The target is a DUF3630 domain-containing protein from Idiomarinaceae.

Target sequence: MADTTIVLNHLPNDEAELDDWASEIVNAIGASVRETEVAADQYCWRLSINHQHWLLNYSAICESAWLQPLESSPAEVVEKLRCKGYLG

Starting minibinder: SDEDLRERLAEIVERLKEILEELKKLASEDDERLKRLIPKLERLIDNLEAILEGDEVDGDDPFLREILEPWINNNYPRIIKKFEEILEREEESQ

All structures and outcomes here are computed predictions, plausible but untested by experiment.

## Round 1: Positions 40 and 68

What does Lys40→Arg/Leu68→Tyr do to the starting binder, our first template?

Result: Predicted binding is essentially unchanged, so the template stays. On helix 2, Arg40 keeps lysine's salt bridge to target Glu63 and hydrogen bond to the target's Ala60 backbone. On helix 3, Tyr68 reaches target Ala39 and Ala40, where leucine only grazed Ala39. Binder Leu48 and Phe63 lose some packing, which may offset that gain.

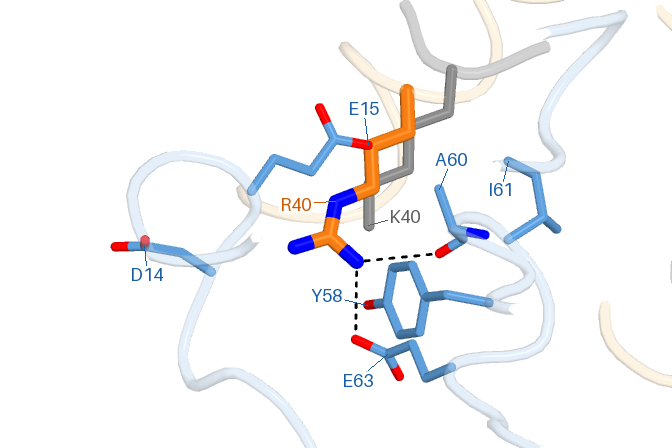
Lys40→Arg near target Ala60 and Glu63, with the old side chain gray, the new one orange and target residues blue. The close-ups each come from a single predicted structure, whose polar contacts are dashed; some don't hold up in repeat predictions, and the text doesn't count them.

## Round 2: Tryptophan and aspartate

How does helix 3 take Phe63→Trp/Leu68→Asp?

Result: The design ranks far worse, and no reliable pose emerges. Binder Phe63 had rested against a target patch including Glu37, Cys44 and Leu55. Tryptophan may fit it poorly, or Asp68 may be repelled by the acidic surface nearby.

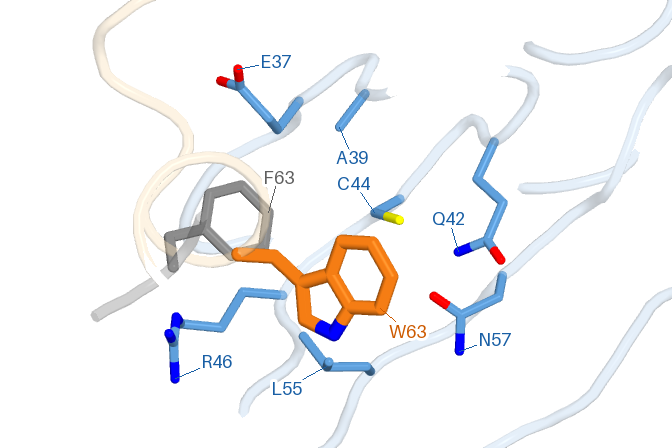
Phe63→Trp overlaid on the template's pose, near target Glu37, Cys44 and Leu55.

## Round 3: Two helices and a loop

What comes of Lys40→Arg/Asp61→Asn/Leu64→Arg/Ile79→Val?

Result: Predicted binding is improved, and this becomes the template. Binder positions 61 and 64 had little contact before. Now Asn61, in a loop, hydrogen-bonds to target Glu37, while Arg64 forms a salt bridge with it. Val79 still touches target Ile61, and Arg40 keeps lysine's partners. Removing an acid and adding a base beside a glutamate plausibly helps, though no edit can be credited alone.

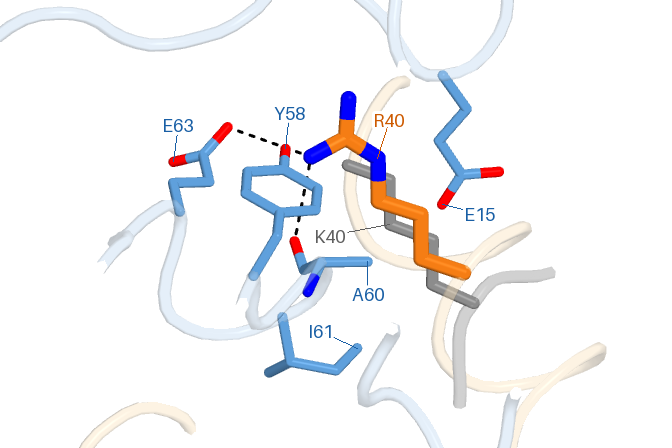
Lys40→Arg beside target Glu15, Ala60 and Glu63.

## Round 4: Aromatics on helix 3

What if rings replace charges, with Arg78→Tyr/Lys82→Phe?

Result: Predicted binding is sharply reduced, and the binder's placement becomes uncertain. Arg78 had hydrogen-bonded to target Ser64, and Lys82 had engaged the target's Ile61 backbone and Glu63. The rings probably cannot replace these flexible, polar links.

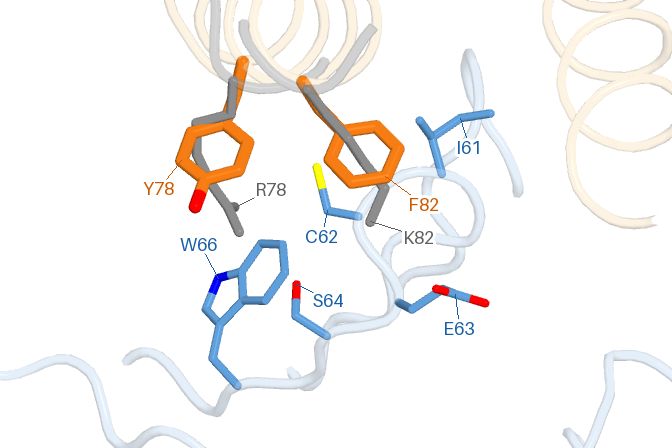
Arg78→Tyr/Lys82→Phe overlaid on the template's pose, near target Ile61, Glu63 and Ser64.

## Round 5: Position 65

Does Arg65→Lys matter?

Result: The ranking is about the same, and the template stays. The edit preserves the charge on helix 3, and neither side chain holds a contact with the target.

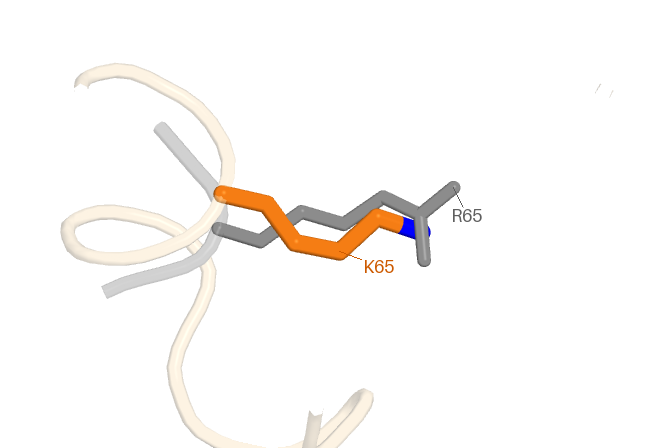
Arg65→Lys, with no target residue close enough to draw.

## Round 6: Two phenylalanines

How does Phe63→Trp/Phe83→Val fare?

Result: It ranks far worse. Despite its size, Trp63 loses phenylalanine's contacts with target Glu35, Thr36 and Cys44, while the shorter Val83 scarcely reaches target Ile61. Either loss could matter. Both designs with Trp63 have fallen steeply, but each carries another edit.

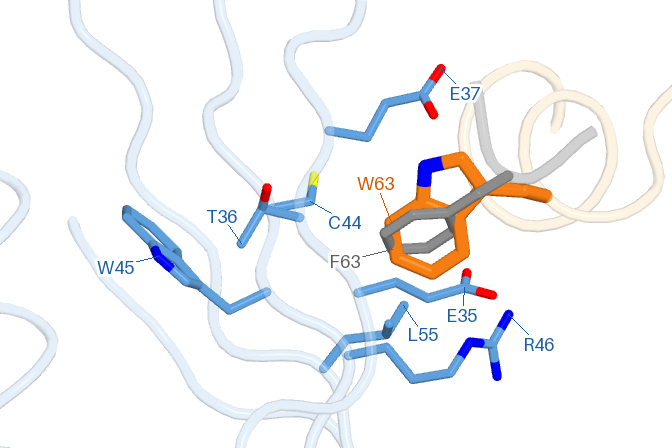
Phe63→Trp among target Glu37, Cys44, Arg46 and Leu55.

## Round 7: A longer amide

What does an extra methylene do in Asn75→Gln?

Result: The design ranks better and becomes the template. Gln75, on helix 3, lies against target Trp66, as asparagine did. Elsewhere, binder Arg40 gains a salt bridge to target Glu15, and binder Arg78 loosens from target Cys62 and Ser64. The longer amide may suit the tryptophan better, but the contacts leave the cause open.

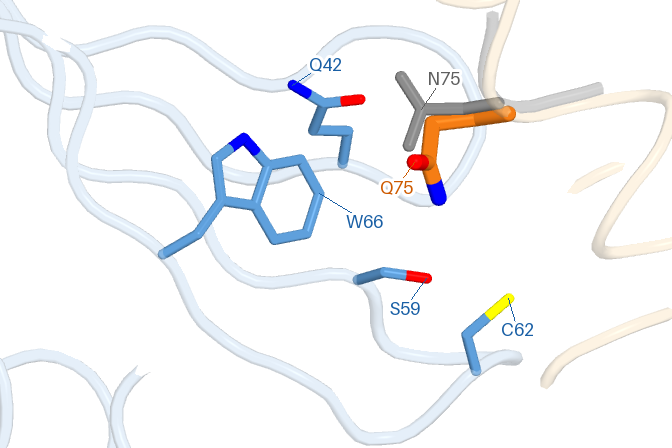
Asn75→Gln near target Gln42 and Trp66.

## Round 8: Positions 61 and 67

What follows from Asn61→Lys/Ile67→Leu?

Result: Predicted binding is reduced. Lys61 loses the hydrogen bond to target Glu37 and, despite its charge, forms no salt bridge. On helix 3, Leu67 still meets Glu37 but gives up target Ala39, Gln42 and Cys44, suggesting that isoleucine's branching fits this surface better.

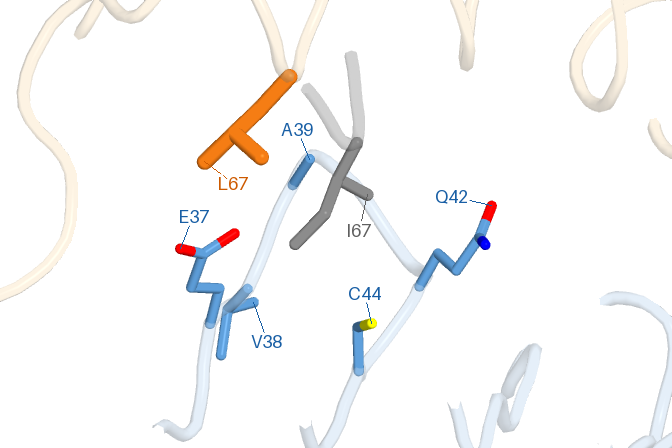
Ile67→Leu facing target Glu37, Ala39, Gln42 and Cys44.

## Round 9: Helix 1

Does Glu14→Ala shift the ranking?

Result: Predicted binding is effectively unchanged, and the edit is left behind. Binder position 14 makes no lasting target contact with either side chain.

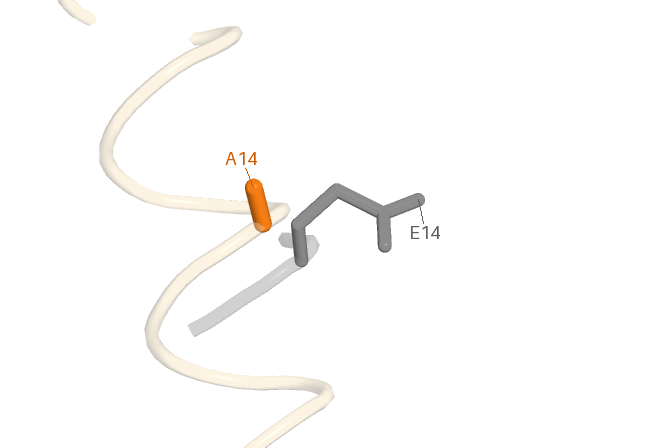
Glu14→Ala, with no target residue within drawing distance.

## Round 10: Across helices 2 and 3

What happens with Arg36→His/Phe63→Asn/Gln75→Leu/Arg78→Leu?

Result: The design ranks far worse and docks differently. His36 loses arginine's salt bridge to target Glu63, and the small, polar Asn63 leaves the patch that phenylalanine covered. Both leucines touch target Trp66, apparently without making up the difference.

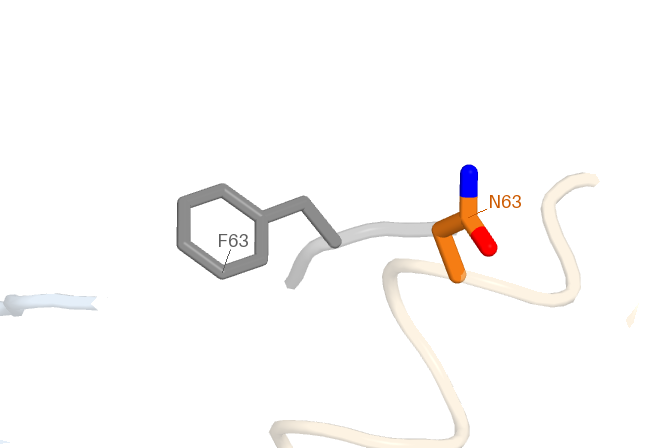
Phe63→Asn with the old binder overlaid on the new pose and no target residue near enough to draw.

## Round 11: Position 68 alone

How does Leu68→Tyr behave by itself?

Result: Predicted binding is greatly reduced, with no dependable pose. Leu68 has no stable target contact in this template, so lost contacts do not explain it. Tyrosine was tolerated in round 1, and the edits adopted since may leave less room for its ring.

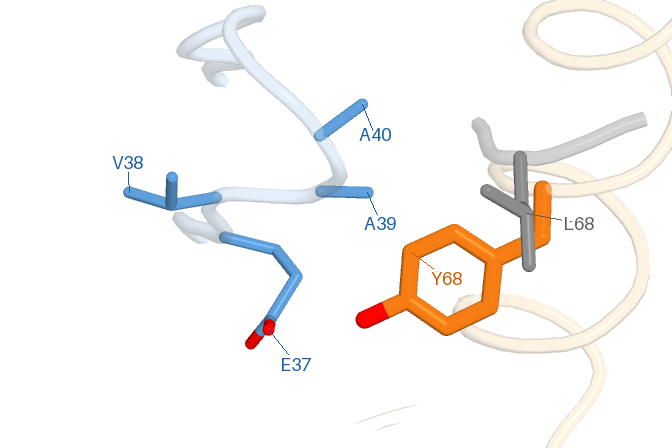
Leu68→Tyr overlaid on the template's pose, near target Glu37, Ala39 and Ala40.

## Round 12: Two arginines

What is the effect of Arg43→Tyr/Arg64→His?

Result: This pair ranks far worse, and the binder cannot be placed with confidence. Arg43 had formed a salt bridge with target Glu15, and Arg64 with target Glu37. Tyrosine and the mostly neutral histidine are probably poorer partners for those acids.

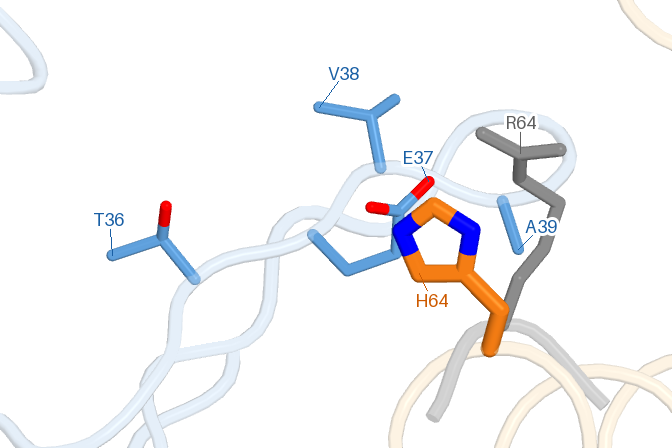
Arg64→His overlaid on the template's pose, beside target Glu37 and Val38.

## Round 13: Edits along the interface

Where does Arg40→Met/Asn47→Leu/Asn61→Arg/Phe83→Tyr lead?

Result: Predicted binding is much reduced, and the pose changes. Met40 cannot keep arginine's salt bridges to target Glu15 and Glu63, and Leu47 lacks the amide that bonded to the target's Ala40 backbone. Arg61 pairs with target Glu37 and Tyr83 stays on target Ile61, but the lost polar links may have set the binder's orientation.

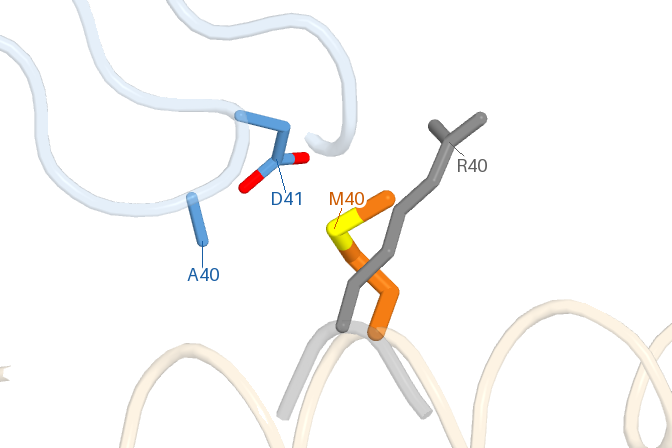
Arg40→Met near target Ala40 and Asp41, with the old binder overlaid on the new pose.

## Round 14: Position 67 alone

What does trimming one carbon do in Ile67→Val?

Result: It ranks worse. Val67 touches the same target residues as isoleucine, perhaps less snugly. Binder Arg40 also loses its bridge to target Glu15, so the cause is uncertain.

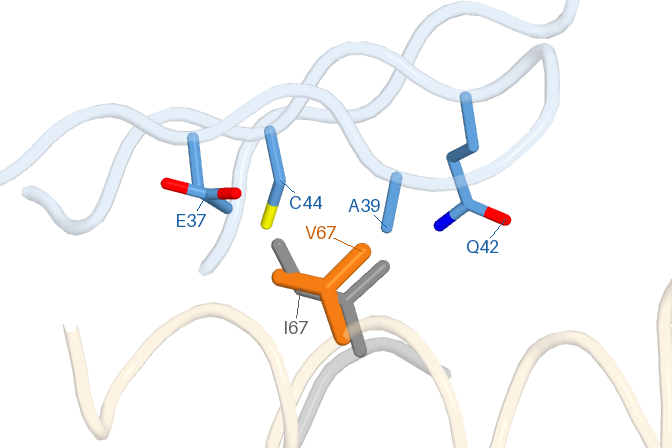
Ile67→Val against target Glu37, Ala39, Gln42 and Cys44.

## Round 15: Size and charge

How does the template respond to Leu44→Ala/Glu66→Arg?

Result: Predicted binding is improved, and both edits are kept. Ala44 retains leucine's contacts with target Ala40 and Asp41, while its helix 2 neighbours Leu41, Arg43 and Asn47 gain packing against target Ile61, Glu15 and Val38, respectively. The smaller side chain may let the helix settle closer. Arg66 gives up a salt bridge to target Arg46, though its charge may suit this acidic target overall. Binder Arg40's bridge to target Glu15 disappears here too, so it seems dispensable.

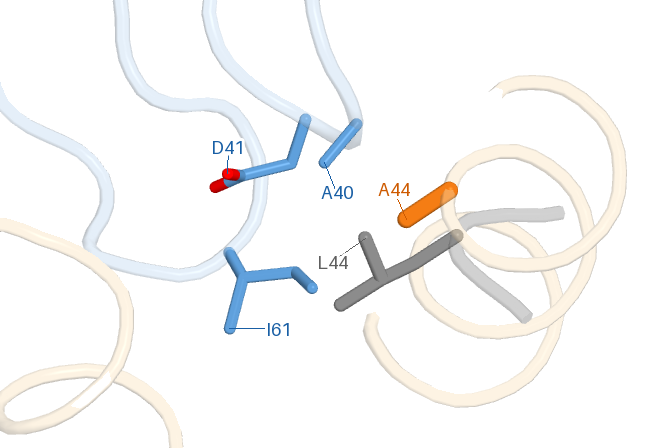
Leu44→Ala beside target Ala40, Asp41 and Ile61.

## Round 16: Positions 40 and 61

What about Arg40→Asn/Asn61→Tyr?

Result: The design ranks far worse and has no trustworthy pose. Short, neutral Asn40 probably cannot replace arginine's links to target Ala60 and Glu63. Asn61 no longer holds a target contact in this template, but a bulky tyrosine there could also interfere.

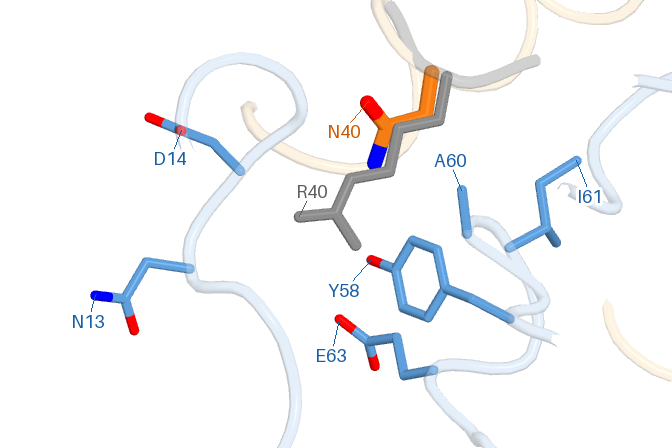
Arg40→Asn overlaid on the template's pose, near target Ala60 and Glu63.

## What this target wants

The best design is the template from round 15, which ranks far better than the start. It carries Lys40→Arg/Leu44→Ala/Asp61→Asn/Leu64→Arg/Glu66→Arg/Asn75→Gln/Ile79→Val.

Final sequence: SDEDLRERLAEIVERLKEILEELKKLASEDDERLKRLIPRLERAIDNLEAILEGDEVDGDNPFRRRILEPWINNQYPRVIKKFEEILEREEESQ

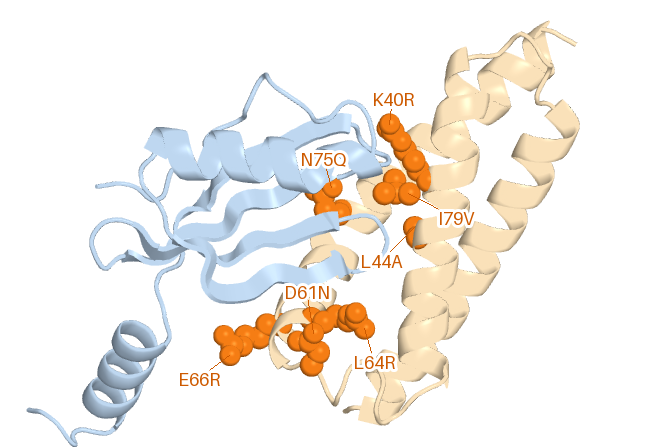
The final complex, with the target pale blue, the binder pale orange and side chains that differ from the start as orange spheres.

The predictions favor positive side chains facing the target's acids. In the confidently modelled final interface, binder Arg36, Arg40 and Lys82 pair with target Glu63, and binder Arg43 with target Glu15. The binder's Asn61 and Arg64 arrived with an improvement, although their links to target Glu37 do not persist.

They also favor closely fitted packing along helices 2 and 3. The binder's hydrophobic Leu41, Val79 and Phe83 gather around target Ile61. Its small Ala44 joins Asn47, Leu48 and Trp71 around target Ala40, with the asparagine and tryptophan supplying hydrogen bonds. Binder Phe63 and Ile67 cover target Glu37, and glutamine is preferred to asparagine at binder position 75, against target Trp66.

The clearest things to avoid are valine at binder position 67 and, in the later template, tyrosine at 68, since each ranks lower as a lone edit. With less certainty, because the edits came in groups, the predictions also disfavor replacing the binder's Phe63, shrinking its Phe83, or trading its salt-bridging arginines and lysine for neutral side chains.